Scientist: A methionine on the repressor KstR sits amid several aromatic side chains of our three-helix minibinder.

The target is: MDSPPTSPTVTTLSEDELSSTAQRERRKRILDATLALASKGGYDAVQMRAVAERADVAVGTLYRYFPSKVHLLVSALAREFEQFEGKRRPLPGDGPSERMHTLLTQITRMMQRDPLLTEAMTRAFMFADASAAAEVDRVGKVMDRVFARAMSDGEPSERDLAIARVISDVWLSNLVAWLTRRASATDVTARLELTVDLLLSDRQ

The starting binder is: QISFSDFFRFKRDLFANDDEASFKKKRDEYKKAYEAFQKQYGLDGFEFDDNMTLKEMKELYRKMMEQFFKNSPFSQ

Here is the predicted structure of the unmutated complex.
């Protein structure tokens, strides 16, 4: 009567493989919920309980994946920039000036298309602490790669990297000016075009 | 004046720092950076004590950022 179940040896997915798949799906639902809430209501609408409810996960599960709202939003920003990088195709550009104009137009339009989301993610990026350091580094590395590729088809020189960093600083300054009502969308476009023209006039 | 690249570097260094002794060696640099940011963007009400702890400097930074974004048309 008391027979324990016996199982033949079968090939099954490991606990790690099953856990990784489930973790990726939950992580995706959580980030999608975060983006949706931020798009509708900005930084303040992204509350941990609201994210958990929308993502259909327990609040305790949410905190296990993302320890704070800041970590959530910087993780979402990192995913958005990685998707932007992955969707970029090599542009038939004549040189760094044209490639940089194209890059700045594309990334600025992406950010301005959804202003509430952009404010939420940028504000979180500025609030990020050590708990989100890996995600901040992830964003920075994507930006470095993307801007450096505009400066060179191959291995960028140290001067190319320095120019790319200056242009990305100007871009971030103008994004923040726009977010804080110190510049219009048109002002941002004009200032970025001028910056590229001044810095890259001899690099057609 | 302070560029955003320099400001983000100071922010990253501050929040990565768990060592009060290392912070104290750089306290004046953090103070100068945040005073420049405050002046550049017209923030007010933030006073930097020469004896601020690392924890207090982190909290002051957070309060500065809250004021900085408070007037954003997108933060409602």
């Amino acid at each position: 009567m008391d027979s324990p179940p016996t199982s033949p040896t079968v090939t099954t997915l490991s606990e790690d493989e099953l856990s990784s798949t489930a973790q990726r799906e939950r992580r995706k639902r959580i980030l999608d919920a975060t983006l949706a809430l931020a798009s509708k209501g900005g930084y303040d609408a992204v509350q941990m309980r609201a994210v958990a409810e929308r993502a259909d996960v327990a609040v305790g599960t949410l905190y296990r994946y993302f320890p704070s709202k800041v970590h959530l939003l910087v993780s979402a920003l990192a995913r958005e920039f990685e998707q932007f990088e992955g969707k970029r195709r090599p542009l038939p550009g004549d040189g760094p000036s044209e490639r940089m104009h194209t890059l700045l137009t594309q990334i600025t339009r992406m950010m301005q298309r959804d202003p509430l989301l952009t404010e939420a993610m940028t504000r979180a990026f500025m609030f990020a602490d050590a708990s989100a350091a890996a995600e901040v580094d992830r964003v920075g590395k994507v930006m470095d790669r993307v801007f450096a590729r505009a400066m060179s088809d191959g291995e960028p020189s140290e001067r190319d990297l320095a120019i790319a960093r200056v242009i990305s600083d100007v871009w971030l300054s103008n994004l923040v000016a726009w977010l804080t009502r110190r510049a219009s969308a048109t002002d941002v476009t004009a200032r970025l075009e001028l910056t590229v023209d001044l810095l890259l006039s001899d690099r057609q | 004046q302070i560029s955003f690249s320099d400001f983000f570097r100071f922010k990253r260094d501050l929040f990565a720092n768990d060592d009060e002794a290392s912070f104290k060696k750089k306290r004046d640099e953090y103070k100068k950076a945040y005073e420049a940011f405050q002046k550049q963007y017209g923030l007010d009400g933030f006073e930097f004590d020469d004896n601020m702890t690392l924890k207090e400097m982190k909290e002051l930074y957070r309060k500065m950022m809250e004021q900085f974004f408070k007037n954003s048309p997108f933060s409602q």

How do they meet?

Colleague: That is the target's Met126, touching the binder's Phe8, Met65, Phe68 and Phe69. Here, residues numbered above 100 belong to the target, and the rest to the binder. All structures and outcomes we discuss are computed, not measured.

Scientist: What comes of the first step, Asp6Ser, Phe68Leu, Pro73Leu and Phe74Thr?

Colleague: It is predicted to improve binding and becomes the baseline. In the tail loop, Leu73 lies against Trp178 and Leu179, forming a backbone hydrogen bond with the latter, which proline cannot donate. Thr74 hydrogen-bonds to Glu119. Leu68 in helix 3 leaves Met126 but bonds through its backbone to Arg182, while Ser6 in helix 1 has no lasting contact. No edit can be credited individually.

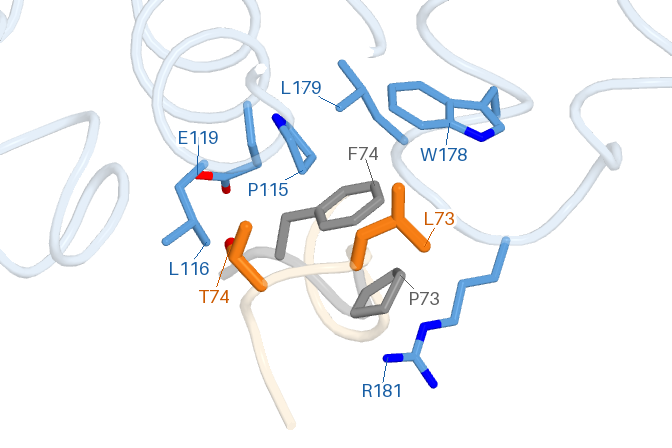
Phe74Thr and Pro73Leu near Glu119, Trp178 and Leu179, with old side chains gray, new ones orange and target residues blue. Only one of the repeated predictions is pictured each time, with dashes for its possible hydrogen bonds; the text goes by what most predictions agree on, which may be fewer bonds.

Scientist: What about Phe8His, Arg62Asn and Thr74Tyr?

Colleague: They are predicted to be tolerated, without gain, so the baseline stays. Position 8 in helix 1 swaps Phe125 for Asp169, and Asn62 in helix 3 bonds to the Ala128 backbone. Tyr74 reaches Pro115 but loses the Glu119 hydrogen bond. These trades may cancel.

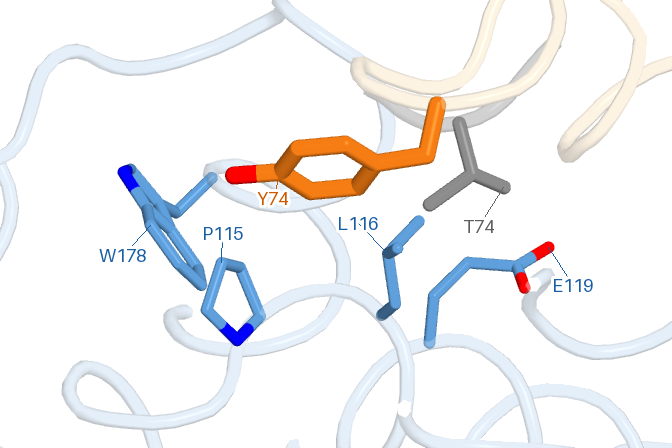
Thr74Tyr beside the target's Pro115, Leu116 and Glu119.

Scientist: And Glu66Ile alone?

Colleague: It scores far below the baseline. Glu66 in helix 3 rests against Phe127, but the variant cannot be placed reliably, so contacts offer no explanation. Perhaps a branched, greasy side chain suits this helical position poorly.

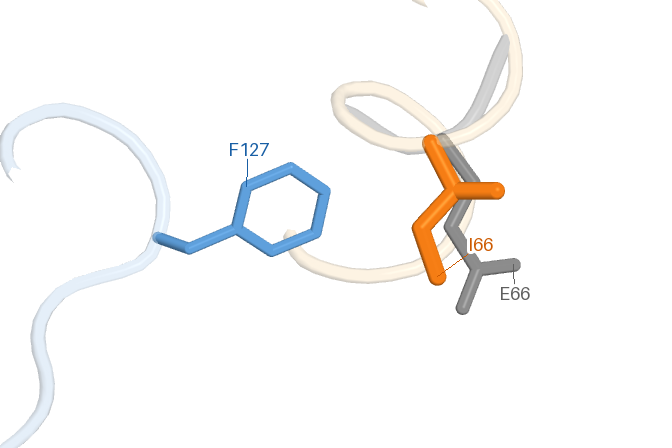
Glu66Ile overlaid on the earlier pose, beside the target's Phe127.

Scientist: How do Gln40Thr, Tyr61Ile, Ser72Trp and Thr74Trp fare?

Colleague: They are predicted to be severely damaging, leaving the binding geometry uncertain. Gln40 in helix 2 normally bonds to Ser173, and Tyr61 in helix 3 to the Met126 backbone. Isoleucine lacks that hydroxyl, and two tryptophans might crowd the tail.

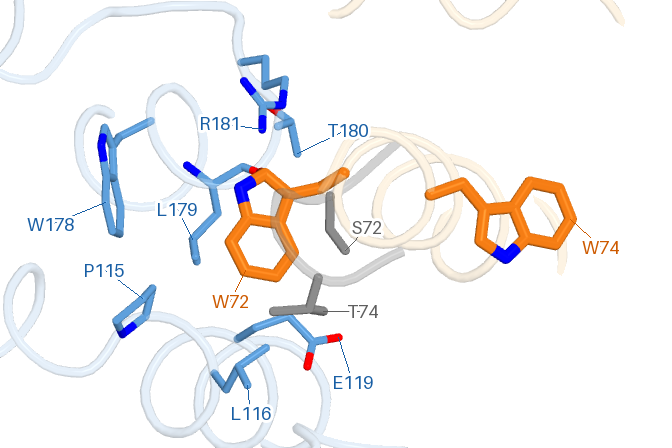
Ser72Trp and Thr74Trp near the target's Leu116, Glu119 and Leu179.

Scientist: What happens with Phe4Met, Phe8His and Thr74Tyr?

Colleague: This design is predicted to bind more weakly. Met4 in helix 1 trades Leu172 for Val170, and His8 moves to Asp169. The hydrogen bonds from position 74 to Glu119 and from Leu68 to Arg182 disappear, which may contribute.

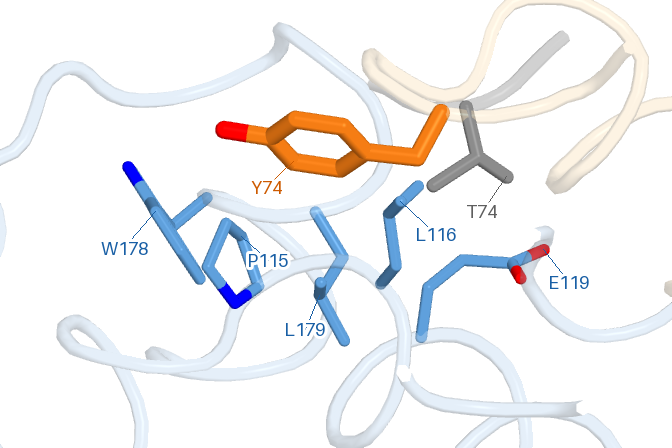
Thr74Tyr with the target's Pro115, Leu116 and Glu119.

Scientist: And Ser72Leu, in the tail?

Colleague: It scores above the baseline and is carried forward. Serine touches Glu119, whereas leucine also reaches Arg123 and gains a backbone hydrogen bond to Arg181. Charged side chains have hydrocarbon stems, and leucine probably benefits from covering them.

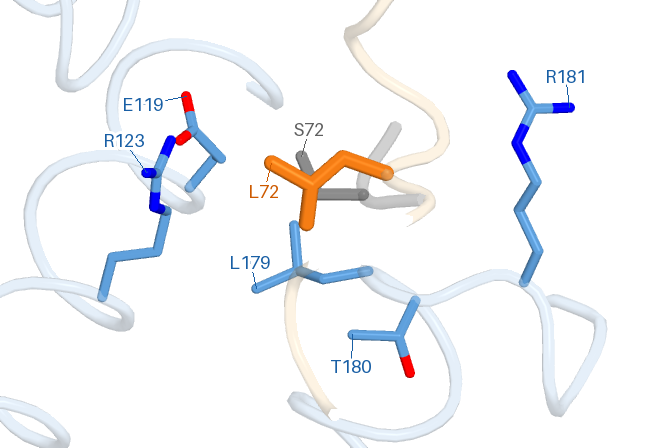
Ser72Leu among the target's Glu119, Arg123 and Arg181.

Scientist: What do Phe4Leu, Phe15Met, Tyr41Phe and Leu68Phe do?

Colleague: They are predicted to impair binding greatly, and no dependable arrangement emerges. In the baseline, Phe15 in helix 1 meets Asp129, and Tyr41 in helix 2 hydrogen-bonds to Ser173. Removing that hydroxyl is a plausible cause, though it is not isolated.

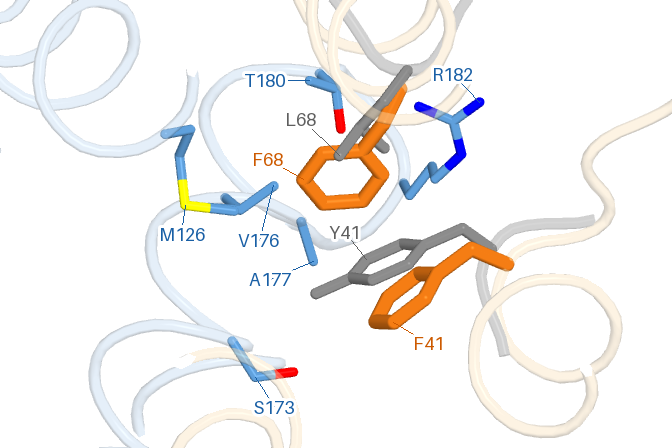
Tyr41Phe and Leu68Phe superimposed on the earlier pose, near the target's Ser173, Val176 and Arg182.

Scientist: How about Ser5His, Phe15Val, Gln40Tyr and Leu68Thr?

Colleague: This step scores about level with the baseline, which stands. In helix 1, His5 shifts to Val170 and Val15 adds Ala133. Tyr40 bonds to Arg191 instead of Ser173, while Thr68 gives up Val176 and Thr180. New contacts may offset the lost packing.

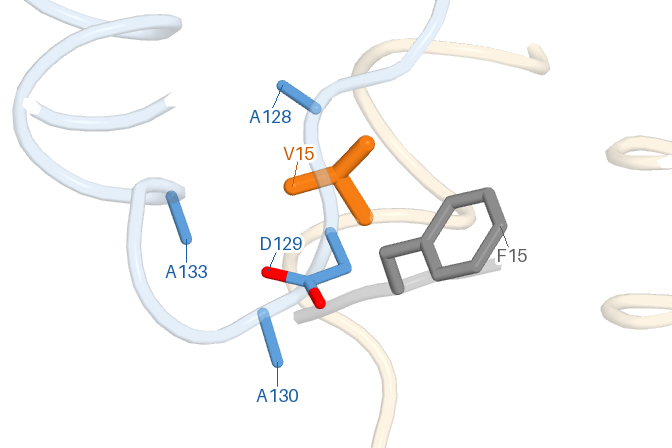
Phe15Val beside the target's Asp129 and Ala133.

Scientist: And Phe4Lys, Ser5Glu, Phe7His and Leu73Met?

Colleague: The variant is predicted to bind far more weakly, with no trustworthy placement. Ser5 lies against Asp169, which could repel glutamate. Phe7 in helix 1 covers Met126, a job that polar histidine may do poorly.

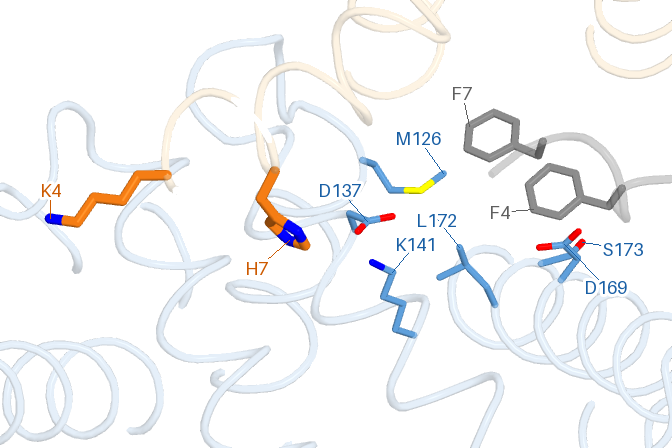
Phe7His and Phe4Lys overlaid on the earlier pose, near the target's Met126 and Asp169.

Scientist: What follows from Lys11Tyr, Gln40Ser, Glu66Gly and Leu72Ser?

Colleague: They score far below the baseline, and the new contacts are unclear. The step removes helix 1's Lys11, which bonds to the Ala128 backbone, and undoes the favorable Leu72. Glycine may also loosen helix 3.

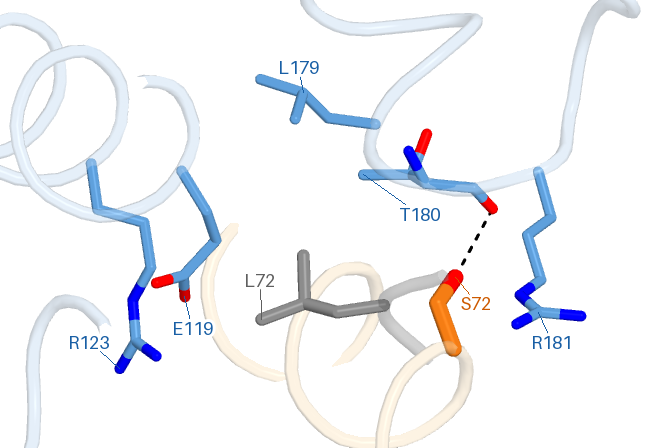
Leu72Ser near the target's Glu119 and Arg123.

Scientist: What does Thr74Tyr do by itself?

Colleague: It is predicted to impair binding. Threonine fits against Pro115, Leu116 and Glu119; tyrosine keeps Pro115 and reaches Trp178 but leaves the others. The smaller residue seems to suit this tail better, although step two tolerates tyrosine in a different context.

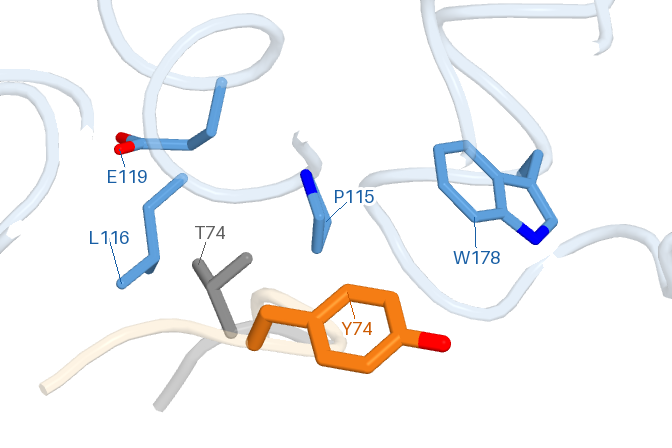
Thr74Tyr amid the target's Pro115, Leu116, Glu119 and Trp178.

Scientist: And Phe15Leu, Leu68Trp and Leu72Tyr?

Colleague: They are predicted to be highly damaging. Leu15 adds Ala133 and Val136, but Trp68 loses Thr180, and Tyr72 leaves Glu119 and Arg123. The binder shifts, breaking hydrogen bonds to Ser173, possibly to accommodate the larger rings.

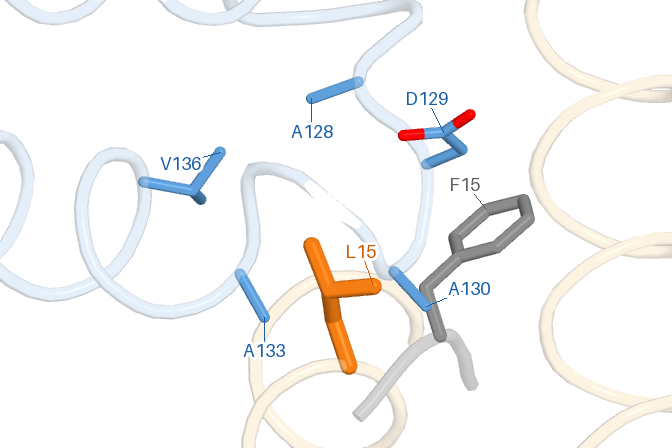
Phe15Leu with the target's Asp129, Ala133 and Val136.

Scientist: Where do Phe15Met, Arg62Tyr and Thr74Phe land?

Colleague: They score below the baseline. Met15 loses Asp129 and only grazes Ala130, while Tyr62 settles against Phe127. Phe74 leaves Leu116 and Glu119, as tyrosine alone does, suggesting a similar cost.

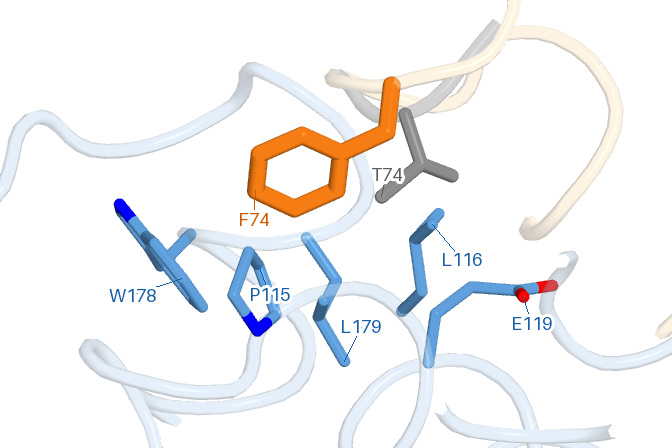
Thr74Phe near the target's Pro115, Trp178 and Leu179.

Scientist: What about Phe8His alone?

Colleague: It is predicted to be tolerated, and the baseline is unchanged. Histidine retains Phe125 while losing Val136 and Gly140, so those contacts appear dispensable for this position.

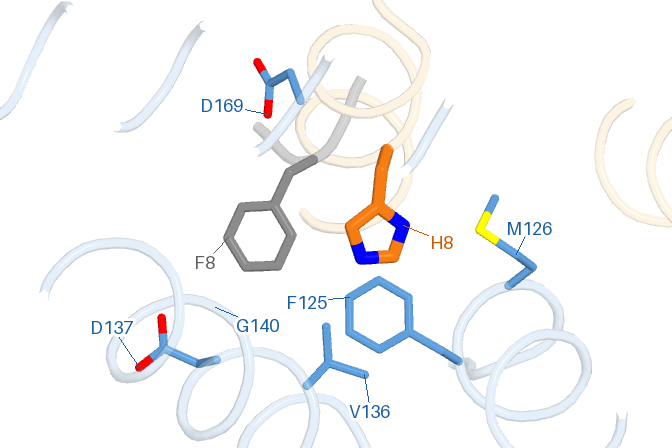
Phe8His beside the target's Phe125, Val136 and Gly140.

Scientist: And Phe4Met, Phe8His and Arg12Met together?

Colleague: They are predicted to be advantageous and form the new baseline. Phe4 has no stable contact by now, whereas flexible Met4 nestles among Met126, Asp169, Leu172, Ser173 and Val176. His8 touches Phe125 and Met126. In helix 1, Met12 exchanges a salt bridge with Asp137 for packing against Ala128, Asp129, Ala133 and Val136. Either methionine could help, but neither is isolated, and Met4 also appears in the lower-scoring fifth step.

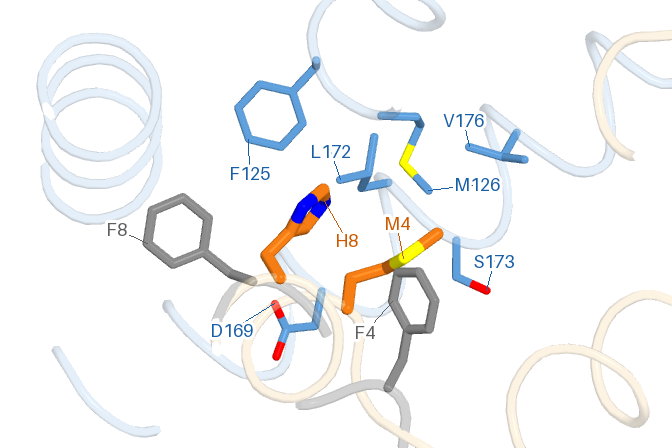
Phe4Met and Phe8His near the target's Phe125, Met126 and Leu172, with the old binder overlaid on the new pose.

Scientist: What comes of His8Phe, Leu68Phe, Leu72Ser and Thr74Phe?

Colleague: Restoring these starting residues scores far below the baseline. Phe8 adds Leu172, Phe68 regains Met126 and Phe74 reaches Glu119. However, the backbone hydrogen bonds from positions 68 and 72 vanish, and Ser72 merely brushes the target. Those losses may outweigh the aromatic packing.

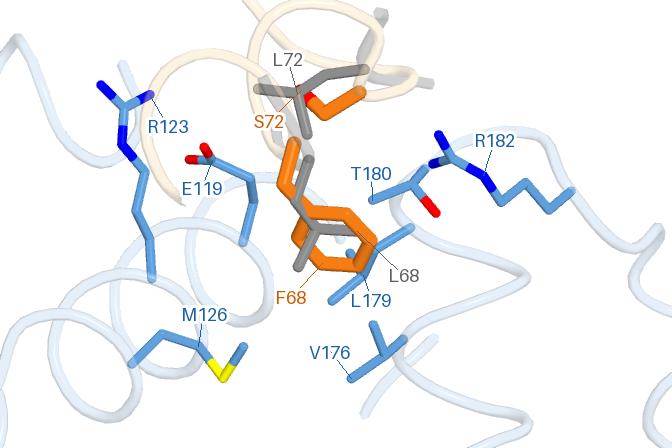
Leu68Phe and Leu72Ser near the target's Glu119, Met126 and Arg182.

Scientist: Which design is best overall?

Colleague: The one from step fifteen, predicted to bind far more tightly than the start, with a confidently modelled interface. It carries Phe4Met, Asp6Ser, Phe8His, Arg12Met, Phe68Leu, Ser72Leu, Pro73Leu and Phe74Thr.

Its sequence is: QISMSSFHRFKMDLFANDDEASFKKKRDEYKKAYEAFQKQYGLDGFEFDDNMTLKEMKELYRKMMEQLFKNLLTSQ

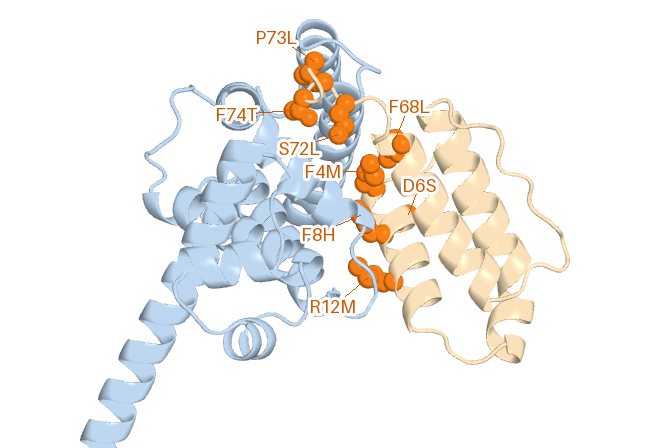
The final complex, with the target pale blue, the binder pale orange and side chains that differ from the start as orange spheres.

Scientist: So what does this target want from a binder?

Colleague: The predictions favor hydrophobic cover around Met126, supplied by Met4, Phe37, Met65 and Phe69, with Met12 against Ala133 and Val136. Hydrogen-bonding side chains flank that patch: Lys11 and Tyr61 reach the target backbone, while Gln40 and Tyr41 reach Ser173. Leucines at 68, 72 and 73 combine packing with backbone hydrogen bonds, Leu72 having the clearest individual support. Position 74 favors compact threonine, and position 8 accepts histidine or phenylalanine.

The predictions disfavor isoleucine in place of Glu66 and, alongside Leu72, tyrosine at 74. Less certainly, since those edits come in groups, they argue against large rings at 68 or 72, an acid facing Asp169, and removing the hydroxyls of Tyr41 or Tyr61.